# Reading a Helical Binder Against an ArsR-Family Regulator

The target is an ArsR family transcriptional regulator from bacteria, one of a large family of small DNA-binding proteins that switch genes on and off. The chain used here may be one domain of it.

MFKAVADPVRLRLLSLIASHDGGEVCVCDLTGTFALTGPTISHHLRVLREAGLITGERRGTWIYYRAEPETLARLAAVLTPGRAPVSA

The site is a greasy surface with a polar rim. Target residues F2, V5, A6, P8, L11, L14 and L16 from the first part of the chain, and L72, A73, L75, A76 and L79 from a later helix, supply the hydrophobic area. Around it lie K3, R12, S15, S19 and H20, which can pair with charged or polar groups.

The binder is a 90-residue minibinder with three helices touching this site. Structures and binding outcomes alike are computed by a model, not measured in a laboratory.

Starting design: MLDDVRKIAREVIRKVDRGLAKARPKSPRAGILLGADLIIALMEPAKRKIKKAMRRNGMSGKNFDDEAMEMLGMVSLAAFVHVLNKYKNQ

Predicted complex (target, then binder):
């Protein structure tokens, strides 16, 4: 799960998605930013999505990706000392 | 071992904050992108520290590298969320 962001390309992709105004970015903009092929970028995005770090939504021809800051904070809290959720 | 990973994350965060303060990015987006690049530059040193801590804790075996990468991911994510909080504040 956390390995998804132990990779330079994937962390940079996450940063592009998380920094984009409105909180979502079209896959076409991501491929234009990298000198990588579409299938290679799609593989990295799938890894991030399967790890729960981004969500994707198809809108016609294109997929739009979103990173949720609150979700990212919840995952990072594993390292942050604090109140653990009370388990059932 | 978790305390070792937390210490490494705090060291990475301190170094990222120093780099951001030196560069003084001109927009929140520029700050987030630079913060990610700083974390990326620190990944190999952090991975080495993680593996060293793992050995001190008696860890070994076929999953050693995979577990080291998971802990590097935890460090990277903690540092990245710190950067997000610095620049995407409410």
């Amino acid at each position: 799960m956390f390995k998804a962001v132990a990779d330079p390309v994937r962390l940079r992709l996450l940063s592009l998605i998380a920094s984009h105004d409105g909180g979502e970015v079209c896959v076409c903009d991501l491929t234009g930013t990298f000198a990588l092929t579409g299938p290679t970028i799609s593989h990295h995005l799938r890894v991030l999505r399967e790890a729960g770090l981004i969500t994707g939504e198809r809108r016609g021809t294109w997929i739009y990706y979103r990173a949720e800051p609150e979700t990212l904070a919840r995952l990072a809290a594993v390292l942050t000392p604090g109140r653990a959720p009370v388990s059932a | 071992m978790l305390d070792d990973v937390r210490k490494i994350a705090r060291e990475v965060i301190r170094k990222v904050d120093r780099g951001l303060a030196k560069a003084r990015p001109k927009s929140p987006r520029a700050g987030i992108l630079l913060g990610a690049d700083l974390i990326i530059a620190l990944m190999e040193p952090a991975k080495r520290k993680i593996k060293k801590a793992m050995r001190r804790n008696g860890m070994s075996g076929k999953n050693f590298d995979d577990e080291a990468m998971e802990m590097l991911g935890m460090v990277s994510l903690a540092a990245f969320v710190h950067v997000l909080n610095k620049y995407k504040n409410q």

Each step below changes the working design, meaning the best one so far by prediction.

## 1. R6W/F80V/V81M

What happens when three contact residues change together? On binder helix 1, R6 hydrogen-bonds to the backbone of target L79 and lies against L79 and P81. On helix 3, F80 fills a pocket of L11, L14, S15 and A18, while V81 meets L72, A73 and A76.

The change is predicted to weaken binding, so the working design stays. V80 keeps only L11, M81 loses A73, and W6 loses its hydrogen bond. A likely factor is the smaller, non-aromatic side chain at 80, but the three effects can't be separated.

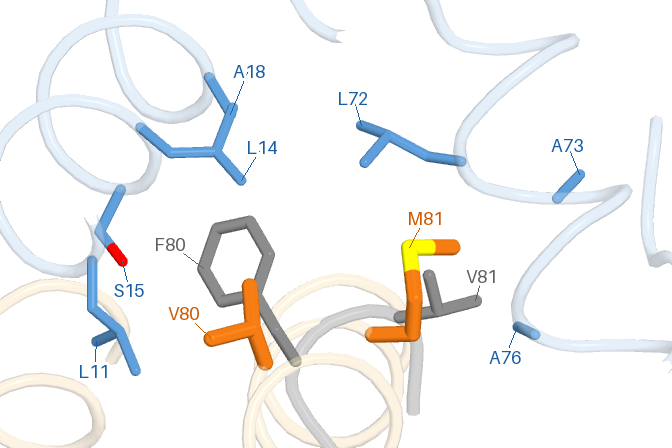
Close-up of F80V and V81M beside target residues L11, L14, S15 and L72, with old side chains gray, new ones orange and the target's blue. Dashes in these pictures mark polar contacts in a single prediction; the description keeps to bonds found in a majority of the models.

## 2. L77K

Can a charged residue sit at binder position 77? L77, on helix 3, rests on target F2, L75 and A76, all hydrophobic.

The modelled interface deteriorates, and the change is dropped. K77 touches L72 and L75 but loses F2 and A76, and binder R6 also loses its packing on L79 and P81. Placing a positive charge among greasy neighbors probably costs more than the remaining contacts return.

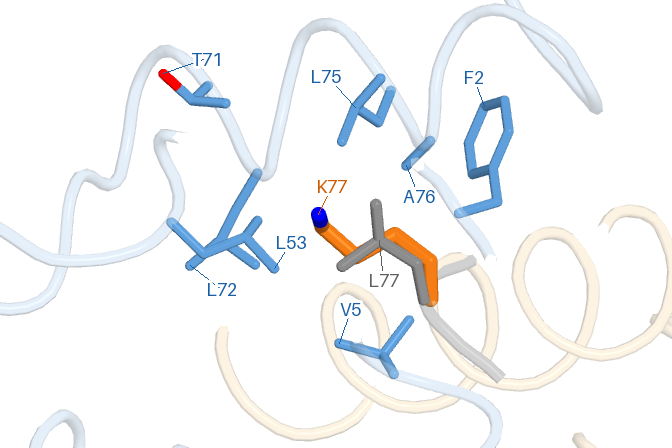
Close-up of L77K beside target residues F2, L72, L75 and A76.

## 3. I32H/G73M/K88Y

How much alteration will the binder take at three separated points? I32, on helix 2, packs against target S19. G73, on helix 3, makes only slight contact with F2, V5 and A6. K88, near the end of helix 3, hydrogen-bonds to the backbone of A18.

Binding is predicted to weaken greatly, and the working design is kept. The model no longer places any of the three new residues reliably against the target, so there are no contacts to interpret. One suspect is the bulky methionine replacing glycine where the helix runs close to the target, though the other two changes may share the blame.

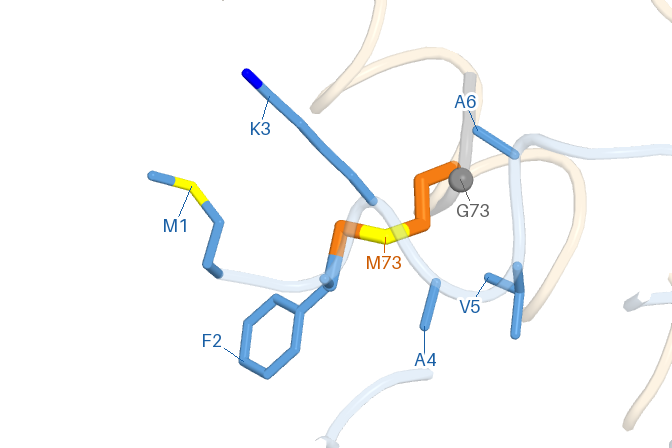
Close-up of G73M beside target residues F2, K3, V5 and A6.

## 4. R6W/A36F/M69E

Do larger aromatic groups help at positions 6 and 36, with a negative charge at 69? R6 has the L79 and P81 contacts described in step 1. A36, on helix 2, just grazes target L11 and S15. M69, on helix 3, covers K3 and A6.

The trio is predicted to weaken binding, and the working design is unchanged. The new residues do make contacts: W6 keeps its hydrogen bond and adds T80, F36 reaches L11, L14 and S15, and E69 stays on K3. Elsewhere, though, binder V5 loses L79 and I39 loses L11. Bulk at 6 or 36 may be displacing these neighbors, but the step can't show which change matters.

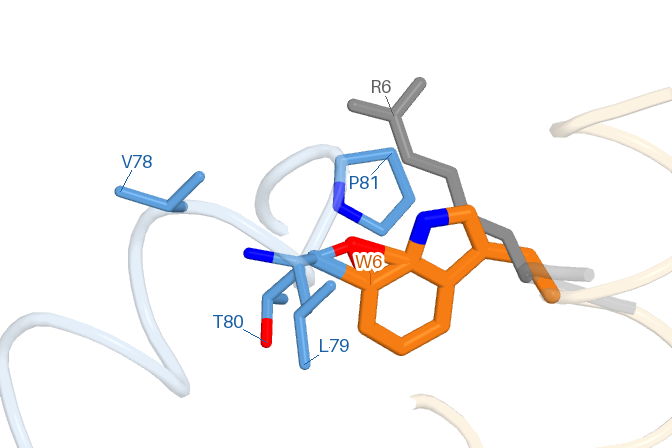
Close-up of R6W beside target residues V78, L79, T80 and P81.

## 5. V75A

Does the size of the side chain at binder position 75 matter? V75, on helix 3, has only a slight contact with target L79.

The prediction hardly moves, and V75 stays in the working design. A75 has the same slight contact, which fits a position at the margin of the interface, where trimming a small hydrophobic group costs little.

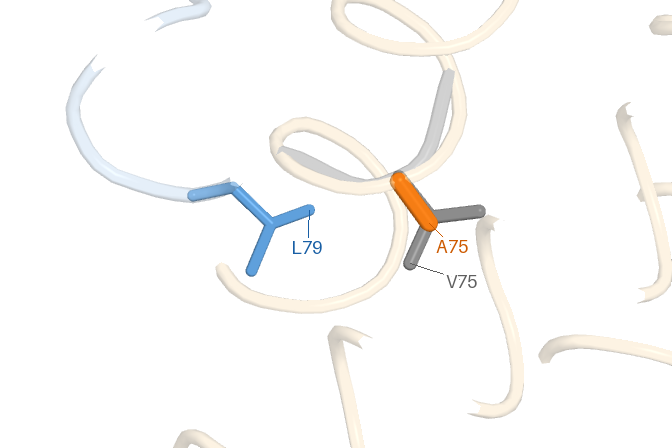
Close-up of V75A beside target residue L79.

## 6. A36S/S76T/L77V

What do three modest swaps do together? A36 grazes target L11 and S15. S76, on helix 3, barely meets target V5. L77 packs against F2, L75 and A76.

This set is predicted to strengthen binding and becomes the new working design. S36 now packs on L11 and hydrogen-bonds to S15, T76 packs on V5 and L11, and V77 keeps F2 and L75. Some contacts are lost, including one of E70's backbone hydrogen bonds. A small polar group facing S15 is a plausible contributor, but the gain belongs to the set.

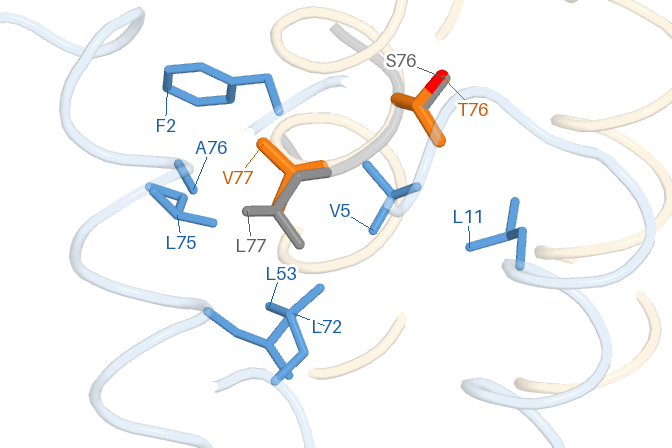
Close-up of S76T and L77V beside target residues F2, V5, L11 and L75.

## 7. D66G

Is the charge pair at the rim essential? D66, on binder helix 3, forms a salt bridge with target K3 and packs on it.

The predicted binding is essentially level, and D66 is retained. G66 has no side chain to pair with K3 and only just touches it. The salt bridge therefore seems to add little here, perhaps because a charge pair at a watery edge gains less than one might expect.

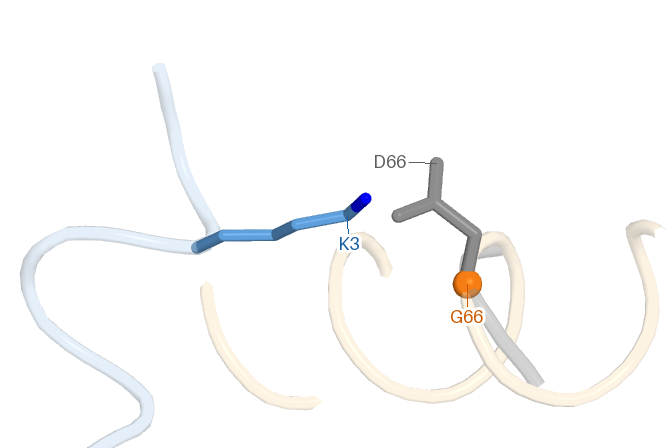
Close-up of D66G beside target residue K3.

## 8. G73A/V75A/F80L

Can helix 3 be adjusted at three nearby positions? G73 lightly touches target F2, V5 and A6, V75 grazes L79, and F80 now packs against L11, L14, S15 and L72.

The modelled interface deteriorates sharply, and the working design stands. A73 gains packing on F2 and A6, but L80 keeps only L14, and binder S36 and M43 both lose L11. V75A made little difference alone in step 5, so suspicion falls on the other two. Losing the broad aromatic ring at 80 is a reasonable explanation, not a proven one.

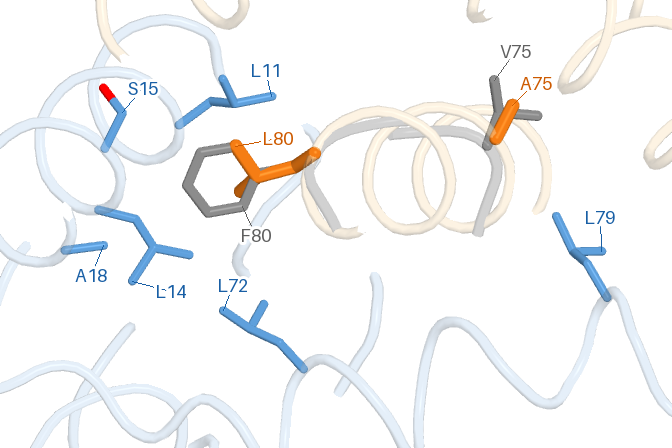
Close-up of V75A and F80L beside target residues L11, L14, S15, L72 and L79.

## 9. T76S

What does the extra methyl group of threonine contribute at 76? In the working design, T76 packs on target V5 and L11.

Predicted binding stays about where it was, and T76 remains. S76 loses L11 but hydrogen-bonds to the backbone of V5, so a polar contact may offset the lost hydrophobic one. It also suggests that the gain in step 6 doesn't depend heavily on S76T.

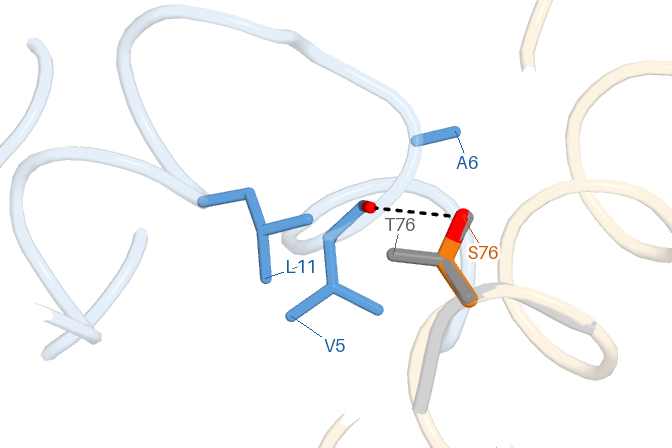
Close-up of T76S beside target residues V5, A6 and L11.

## 10. M74F

Would an aromatic ring suit the place where helix 3 meets both F2 and L79? M74 packs on these two target residues.

Binding is predicted to weaken, and M74 is kept. F74 touches the same pair, but binder V5 and R6 both lose their packing on L79. The stiffer, bulkier ring may crowd these neighbors where flexible methionine fits among them.

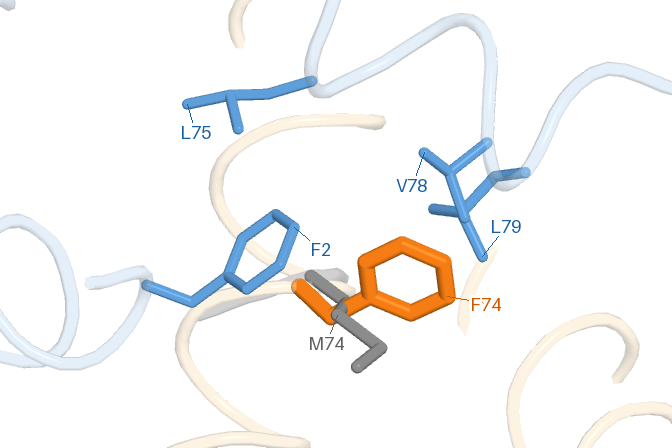
Close-up of M74F beside target residues F2, L75, V78 and L79.

## 11. E70I

Can a greasy side chain replace a charged one at position 70? E70, on helix 3, hydrogen-bonds to the backbone of target F2 and packs on K3.

The model sees little difference, and E70 stays. I70 gives up the hydrogen bond but packs on F2 as well as K3, so hydrophobic contact probably makes up for the polar loss.

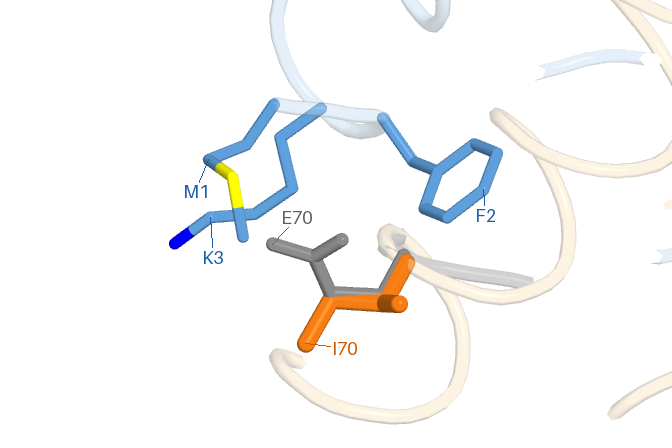
Close-up of E70I beside target residues M1, F2 and K3.

## 12. V5M

Does a longer side chain help on helix 1? Binder V5 packs on target L79.

The modelled interface improves, and V5M enters the working design. M5 still packs on L79, and no other contact changes, so the contacts don't really explain the gain. Methionine's greater length and flexibility may let it cover that leucine more fully.

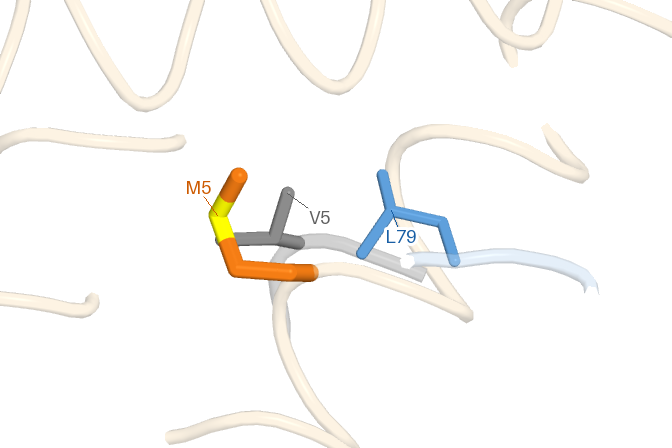
Close-up of V5M beside target residue L79.

## 13. D66K/L72P/T76E

What if helix 3 receives two charge changes and a proline? D66 pairs with target K3, L72 packs on A6, and T76 covers V5 and L11.

Predicted binding falls a long way, and the working design is retained. K66 and P72 have no lasting contact with the target, while E76 touches V5 and A6 but not L11. Lysine would repel K3, and proline tends to disrupt helices. Either could contribute, and the step doesn't separate them from T76E.

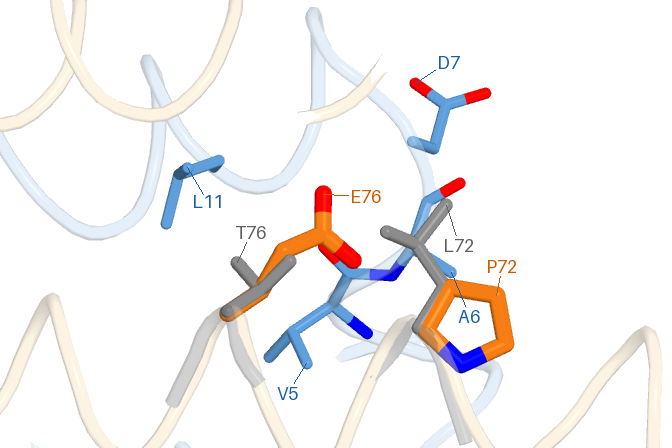
Close-up of L72P and T76E beside target residues V5, A6, D7 and L11.

## 14. M43F

Is methionine special at position 43? M43, on helix 2, packs on target A6, D7, P8 and L11.

The outcome is nearly unchanged by prediction, and M43 stays. F43 retains A6, D7 and P8 but loses L11. Both side chains are large and hydrophobic, which may be what this patch requires.

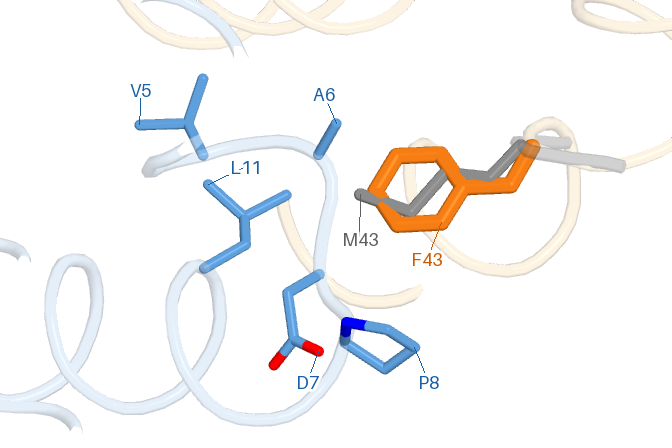
Close-up of M43F beside target residues A6, D7, P8 and L11.

## 15. V81L

Does one more carbon help at position 81? V81, on helix 3, packs on target L72 and A76.

The change is predicted to weaken binding, so V81 is kept. Yet L81 touches L72, A73 and A76, and binder V77 also gains L72. The contacts don't account for the loss. Leucine's extra bulk may fit less comfortably, but that is only a guess.

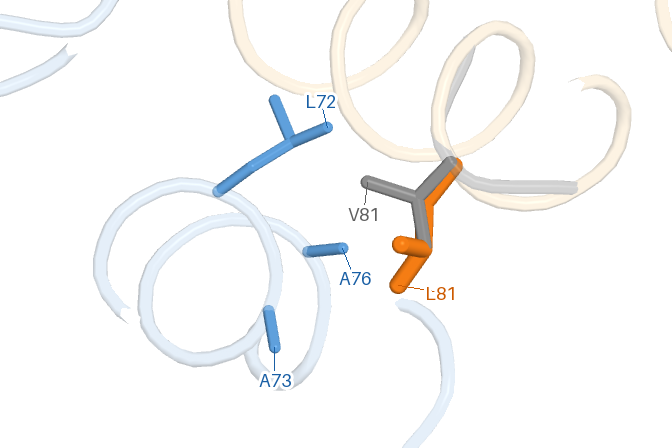
Close-up of V81L beside target residues L72, A73 and A76.

## 16. M69E

How does a negative charge at 69 fare alone? M69 packs on target K3 and A6.

The prediction is about even, and M69 remains in the working design. E69 loses A6 but stays on K3, where opposite charges may compensate. The loss in step 4 therefore more likely involves R6W or A36F, although the working design has changed since then.

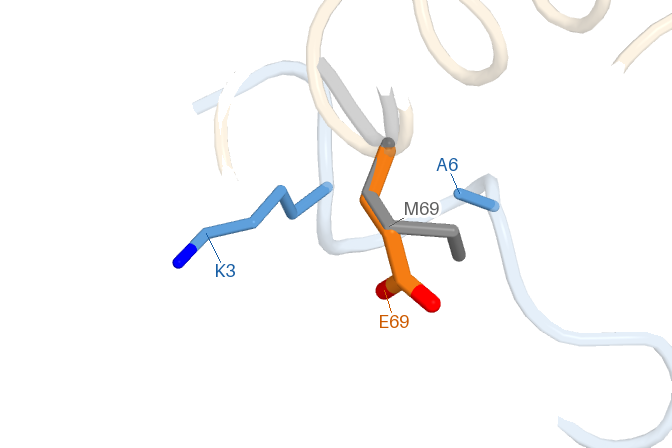
Close-up of M69E beside target residues K3 and A6.

## The design that comes out ahead

The overall best by prediction is the starting design with V5M, A36S, S76T and L77V.

Final design: MLDDMRKIAREVIRKVDRGLAKARPKSPRAGILLGSDLIIALMEPAKRKIKKAMRRNGMSGKNFDDEAMEMLGMVTVAAFVHVLNKYKNQ

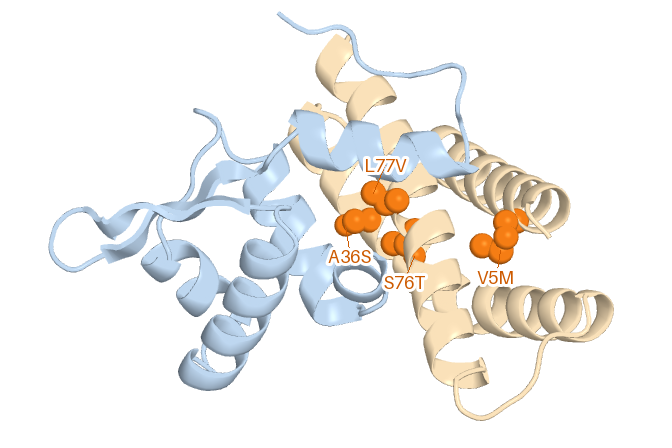
The whole final complex, with the target pale blue, the binder pale orange and the side chains that differ from the start as orange spheres.

## What this target wants from a binder

The predictions favor a hydrophobic core on binder helix 3. Position 77 suits valine or leucine, while lysine is disfavored. Position 74 favors methionine over phenylalanine, and 81 favors valine over leucine. Phenylalanine looks valuable at 80, since both smaller replacements sit in losing sets, though neither was tested alone. Glycine at 73 deserves the same cautious respect.

On helix 1, methionine is favored at 5 to cover target L79, and arginine at 6 is the safer choice, as tryptophan appears only in losing sets. On helix 2, a small polar residue at 36 can meet S15, and a large hydrophobic one at 43 covers A6 and P8.

The rim is more forgiving. Positions 66, 69 and 70, around target K3, each tolerate a single swap, as do 75 and 76. What the predictions advise against is positive charge in the greasy center. Added bulk in tight places and proline within helix 3 also look risky, though some of that evidence comes from combined changes.